# Fitting a nanobody to the surface of HPr

How can one binder cover exposed nonpolar side chains, pair with the edge of a strand and accommodate the charged groups around both? That is the problem at this site on HPr, a phosphocarrier protein of the phosphotransferase system in Bacillota. Every structure and outcome here is computed, and none is measured.

Target sequence: MVKRNIVLGNVANVQEFNRICGHMDFDVDLAQGKYLVDAKSIMGIFSLDMEKPLELCANTNDEALIDEKFKAFIQ

Starting nanobody: QVQLQESGGGLVQPGSSLRLSCAASGFTFDDYVMHWVRQAPGKGPEWVSSISGSGSRTNYATSVKGRFSISRDNPSKTLYLQMNSLRPEDSAVYYCARYQPKEIGSPSGNREYRGQGTQVTVSS

Numbering runs sequentially along each chain, without an antibody scheme. Initially, binder H35, V37, A97, Y99 and E112 surround target M43, binder W47 and N59 cover target V11 and F46, and the binder's CDR3 loop follows target K34 to V37. Each trial changes the reference, meaning the best binder so far.

## Trial 1: P107R

Is it true that P107R binds more poorly than the reference? No, predicted binding is comparable. Neither proline nor arginine at this CDR3 position keeps a steady contact with the target, and the change is set aside.

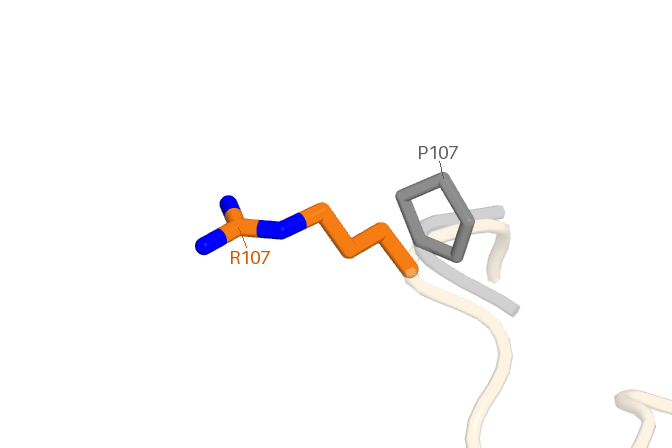
Binder P107R is shown with the old side chain gray and the new one orange; target residues, otherwise blue, are too distant to appear. Dashes in these pictures mark polar contacts in a single prediction; a bond that most other predictions lack is treated as absent in the text.

## Trial 2: I104Q

If only improvements are kept, does I104Q qualify? It doesn't; predicted binding is flat. Like isoleucine, glutamine in CDR3 rests against target K34 and pairs with its backbone. It adds a hydrogen bond to the backbone of target G33, which may merely replace one to water.

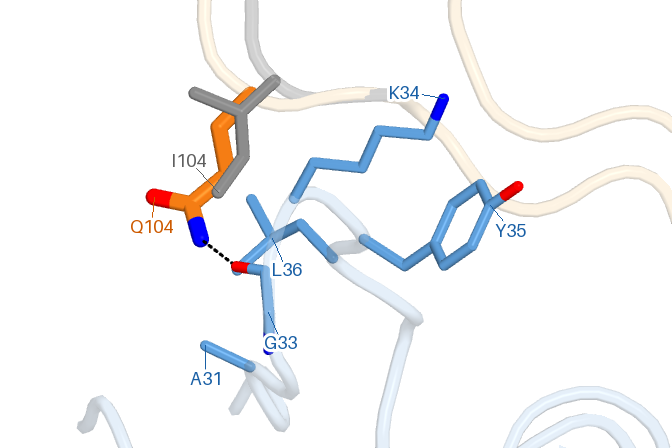
Binder I104Q is shown beside target G33, K34 and Y35.

## Trial 3: H35M/A97M/K102V

Does H35M/A97M/K102V damage binding? It does; modelled binding suffers, and the reference stands. In CDR1, M35 reaches beyond target M43 to F46 and S47. In CDR3, M97 still touches target M43 and V102 keeps the backbone bond to target L36, but binder E112 loses target M43. Extra bulk may crowd that methionine, though no single change can be blamed.

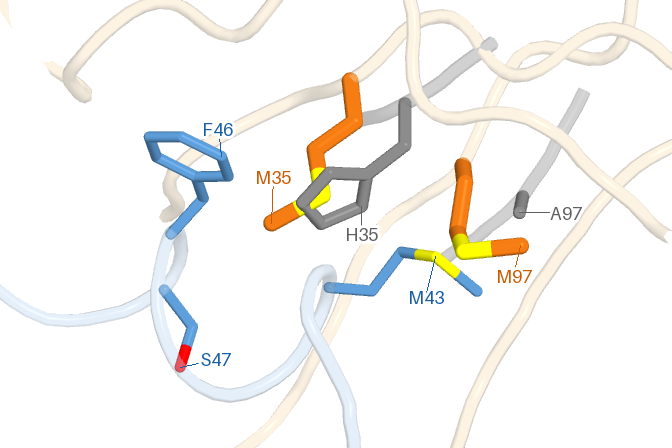
Binder H35M and A97M are shown with target M43, F46 and S47.

## Trial 4: E103Y

Would a colleague be right to expect weaker binding from E103Y? No, computed binding is about the same. This CDR3 tyrosine lies against target K34 and Y35 as glutamate does, but gives up the salt bridge to K34. That bridge seems replaceable, but without a gain E103 stays.

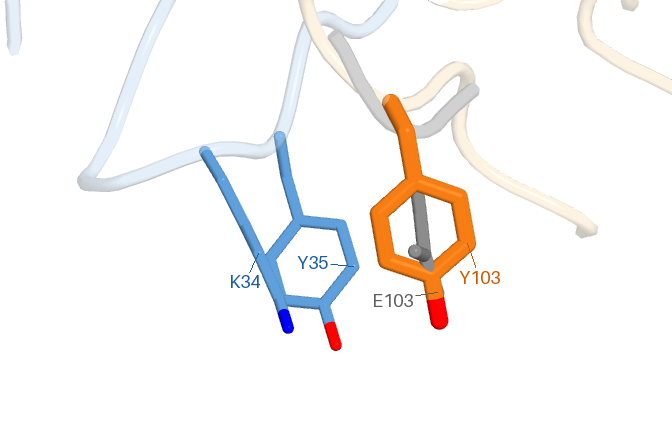
Binder E103Y is shown with target K34 and Y35.

## Trial 5: H35I

Does H35I earn a place as an improvement? It doesn't; predicted binding falls sharply. Histidine in CDR1 sits against target M43, whereas the isoleucine variant cannot be placed on the target with confidence. A branched side chain may fit badly here, but there are no reliable contacts to confirm it.

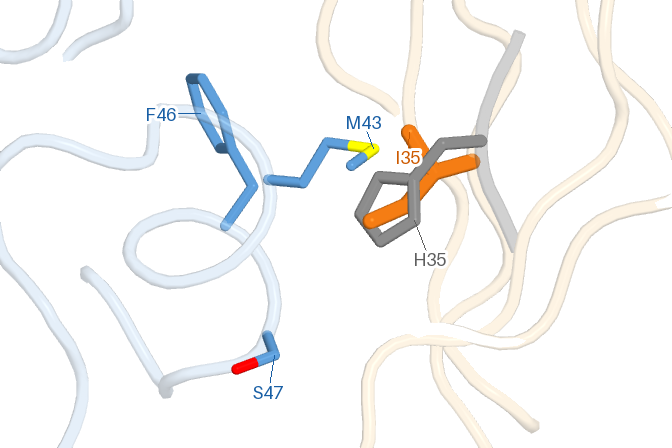
Binder H35I is shown with target M43, F46 and S47.

## Trial 6: T58R

Does T58R harm binding? It doesn't; modelled binding is stable. Neither threonine nor the longer, charged arginine finds a lasting target partner from this CDR2 position, so threonine remains.

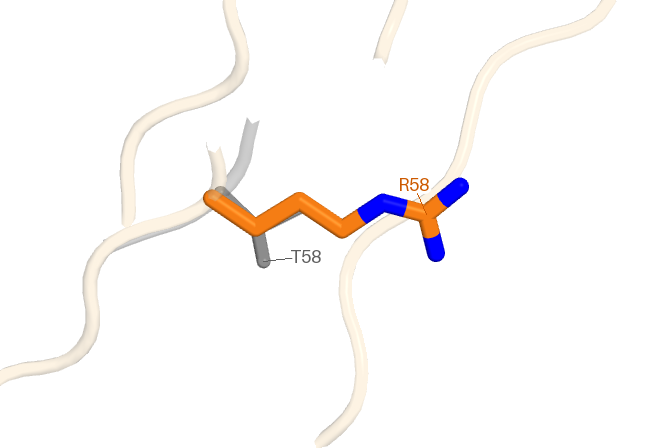
Binder T58R is shown with no target residue near enough to draw.

## Trial 7: K102Y

Is K102Y a poorer binder than the reference? No, it is predicted to bind more strongly, and it becomes the reference. Lysine offers only a backbone hydrogen bond to target L36. Tyrosine keeps that bond, lays its ring on L36 and hydrogen-bonds to target D29, which probably makes this CDR3 side chain useful. Binder R57 also gains a bond to the backbone of target L48.

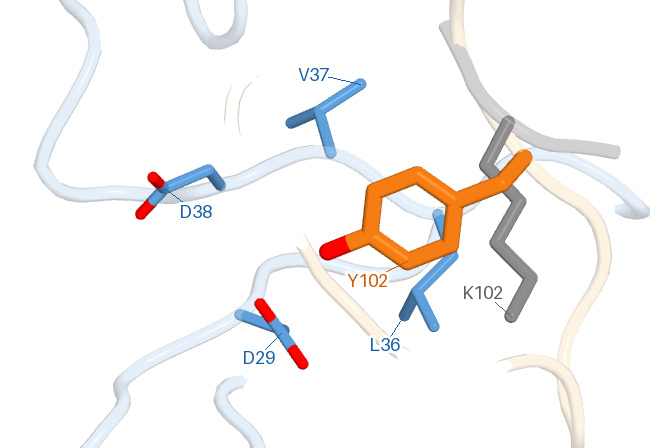
Binder K102Y is shown with target D29, L36, V37 and D38.

## Trial 8: P107R

With Y102 in place, does P107R qualify as an improvement? It qualifies; predicted binding goes up, and the change is carried forward. Where proline has no steady partner, arginine now forms salt bridges with target D27 and D29, while binder Y102 gains contact with target D38. The same change is neutral in trial 1, so Y102 plausibly positions the loop to reach these acids.

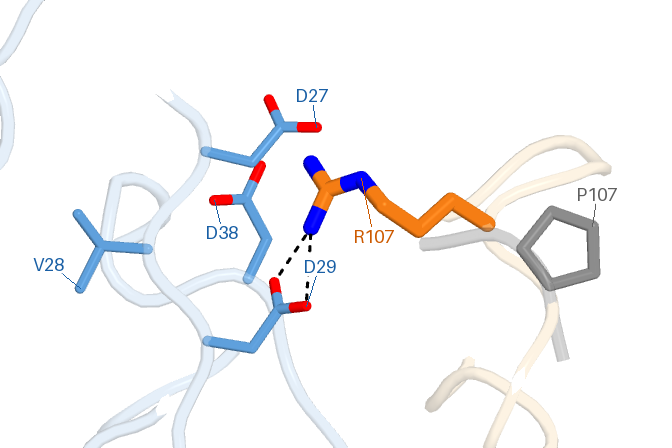
Binder P107R is shown with target D27, D29 and D38.

## Trial 9: V33N

Does V33N damage binding? It does; computed binding suffers badly, and the change is dropped. Asparagine in CDR1 keeps valine's contact with target S47 and bonds to the backbone of target F46, but binder R57 loses its bond to target L48. Stripping water from the amide may cost more than the new bond repays.

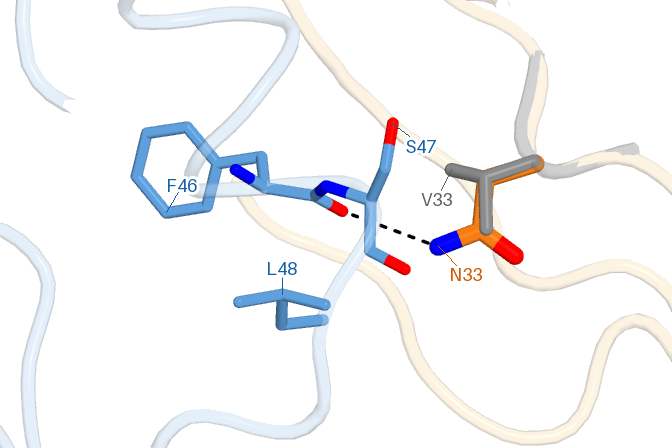
Binder V33N is shown with target F46, S47 and L48.

## Trial 10: V33P/P101Y/I104P

Is it true that V33P/P101Y/I104P weakens binding? No, predicted binding is stronger, and all three changes enter the reference. P33 keeps valine's contact with target S47. In CDR3, Y101 retains target Y35 and V37 and also reaches S47, bonding to its backbone, while P104 gives up only glancing contacts.

Elsewhere, binder R57 gains a salt bridge to target D49, binder H35 and S50 meet target S47 and F46 respectively, and binder V37 leaves target M43. A tyrosine spanning strand and helix is a plausible explanation, but its share is not isolated.

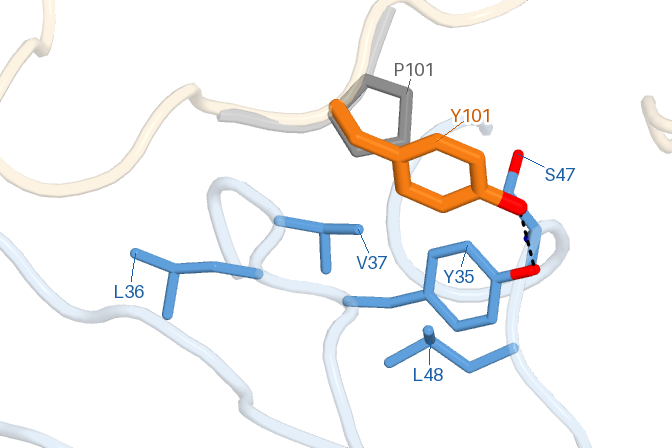
Binder P101Y is shown with target Y35, V37 and S47.

## Trial 11: P33Y/S50D/E112N

On a budget that covers only improvements, does P33Y/S50D/E112N qualify? It doesn't; modelled binding goes down. Y33 touches target L48 as well as S47, but binder H35 loses S47. D50 in CDR2 sets a charge against nonpolar target F46, and N112 in CDR3 lets go of target M43 and only grazes S41. Any of these could contribute.

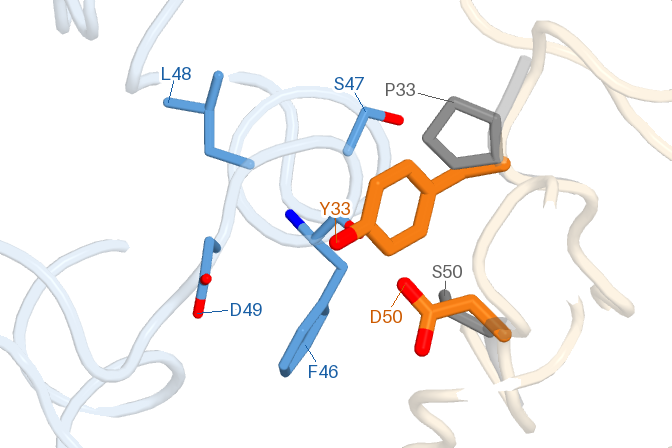
Binder P33Y and S50D are shown with target F46, S47, L48 and D49.

## Trial 12: S50A/N59F/R107E

Does S50A/N59F/R107E hurt binding? It does; predicted binding suffers greatly, and the reference stands. In CDR2, A50 still touches target F46, and F59 adds target M50 to V11 and F46. E107, however, loses the salt bridges to target D27 and D29. An acid facing acids is a likely liability, although the three changes cannot be separated.

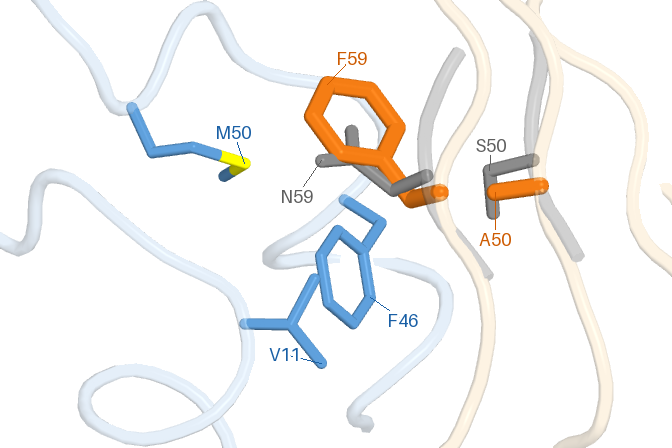
Binder S50A and N59F are shown with target V11, F46 and M50.

## Trial 13: R57Q/N59M/Y99T

Would a colleague be right that R57Q/N59M/Y99T binds more poorly? Yes, computed binding is far weaker, so none is kept. Q57 in CDR2 trades the salt bridge with target D49 for a hydrogen bond and loses target L48, while M59 adds target M50. In CDR3, Y99 covers target V37, M43, G44 and S47 and bonds to the D38 backbone; threonine only brushes the helix. The lost ring may matter most, but it is not tested alone.

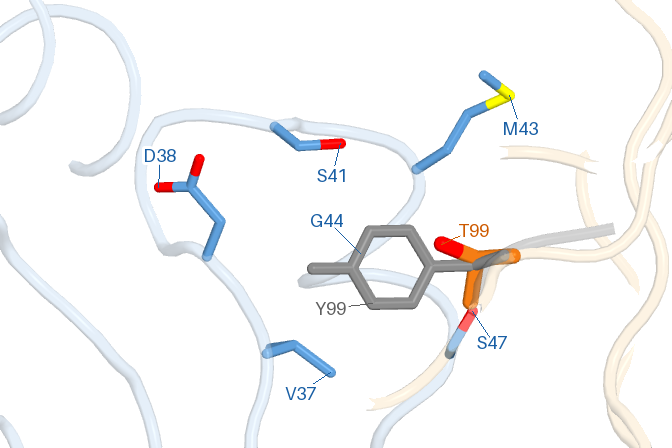
Binder Y99T is shown with target V37, D38, M43, G44 and S47.

## Trial 14: P33N

Does P33N make the cut as an improvement? It doesn't; predicted binding drops. Asparagine keeps proline's contact with target S47 and again bonds to the backbone of target F46. The contacts alone don't explain the loss, but as in trial 9, burying an amide may be costly.

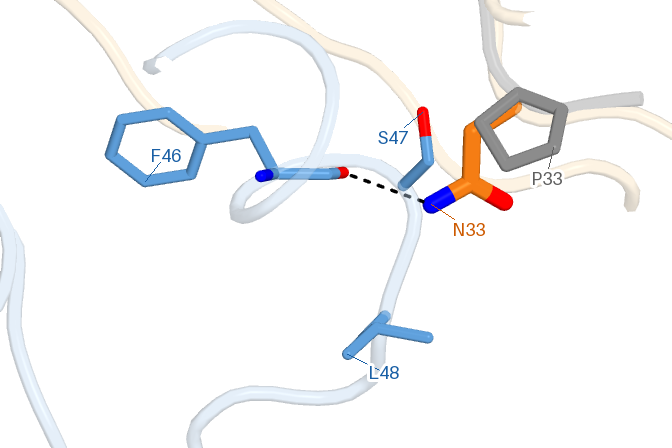
Binder P33N is shown with target F46, S47 and L48.

## Trial 15: H35M

Does H35M alone damage binding? It does; modelled binding suffers, and histidine stays. Both side chains touch target M43, F46 and S47, but methionine lacks the hydrogen bond that histidine now makes to S47. Binder V37 regains target M43, while binder W47 loses target I42. Nonpolar contact apparently cannot replace the polar ring.

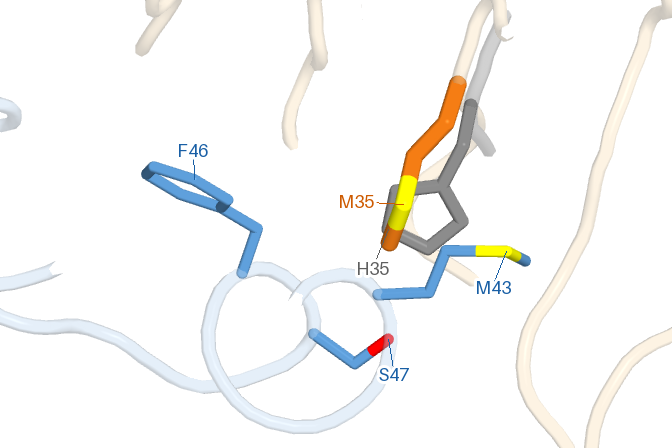
Binder H35M is shown with target M43, F46 and S47.

## Trial 16: Y102P

Is Y102P a poorer binder than the reference? Yes, it is predicted to be much poorer, and tyrosine stays. Proline still touches target L36 but loses the backbone bond to it, along with contacts to target V37 and D38. Having no backbone NH to donate, proline probably disrupts pairing along the strand. Binder S50 and Y99 also lose target F46 and S47 respectively.

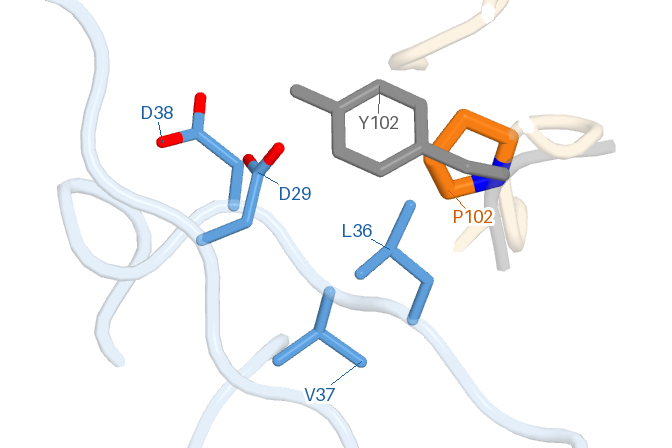
Binder Y102P is shown with target D29, L36, V37 and D38.

## Trial 17: H35L

If only gains count, does H35L qualify? It doesn't; computed binding falls steeply. Leucine keeps target M43 but loses F46 and S47, including the hydrogen bond, and binder S50 also loses target F46. With isoleucine and methionine faring poorly too, histidine's flat shape and polarity both seem to matter.

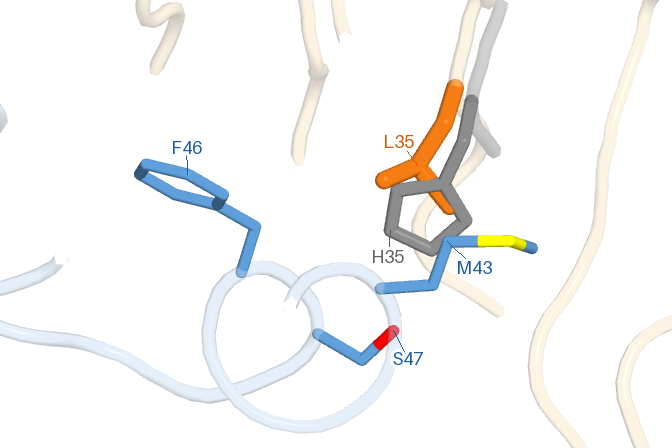
Binder H35L is shown with target M43, F46 and S47.

## Trial 18: R57G/Y102R/R107Y

Does R57G/Y102R/R107Y harm binding? It does; predicted binding suffers, and the reference stands. G57 loses target L48 and D49. R102 keeps target L36 and forms a salt bridge with D29, but leaves target V37 and D38. Y107 touches target D27 without arginine's salt bridges. The relocated charge apparently cannot offset the combined losses.

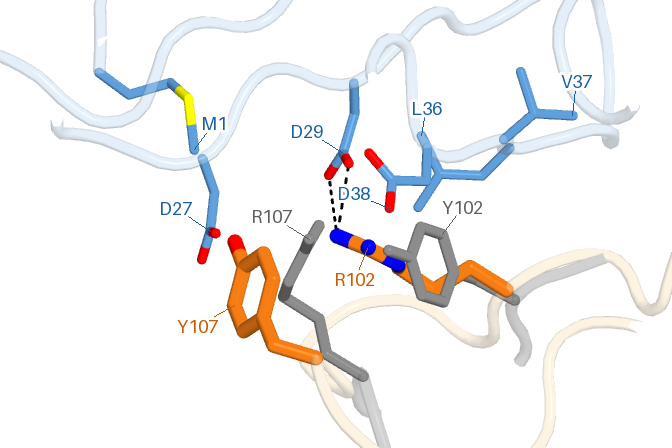
Binder Y102R and R107Y are shown with target D27, D29, L36 and D38.

## What this target wants from a binder

The best design comes from trial 10. It carries V33P/P101Y/K102Y/I104P/P107R, has a confidently modelled interface and is predicted to bind far better than the start.

Final sequence: QVQLQESGGGLVQPGSSLRLSCAASGFTFDDYPMHWVRQAPGKGPEWVSSISGSGSRTNYATSVKGRFSISRDNPSKTLYLQMNSLRPEDSAVYYCARYQYYEPGSRSGNREYRGQGTQVTVSS

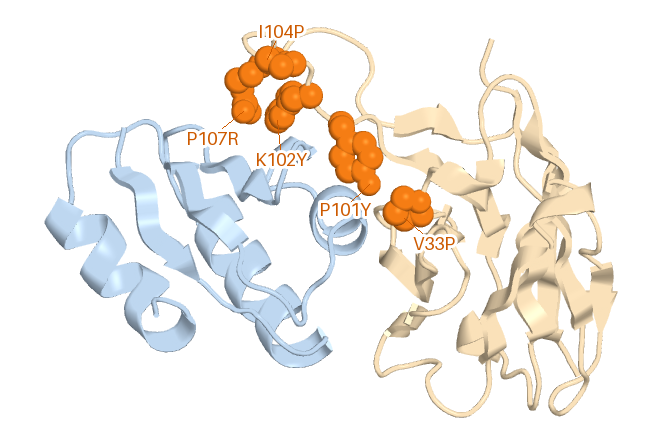
The whole final complex is shown with the target pale blue, the binder pale orange and the changed side chains as orange spheres.

The predictions favor rings over the target's helical patch of M43, F46 and S47. Binder H35 combines packing with a hydrogen bond, while binder Y99 and Y101 span helix and strand and bond to the target backbone. Binder W47 covers target V11, I42 and F46, though it is never varied.

Along the target strand, they favor tyrosine at binder position 102, which supplies both backbone pairing and side-chain contact. At the acidic margins they favor arginine: binder R107, once Y102 is present, meets target D27 and D29, and binder R57 meets target D49, although R57 is changed only in combination.

They disfavor aliphatic replacements for binder H35, proline at 102, and asparagine at 33, where compact, nonpolar valine or proline fares better. Combined changes also caution against acids at binder positions 50 and 107 and a small side chain at 99. An extra contact or hydrogen bond does not by itself bring better predicted binding.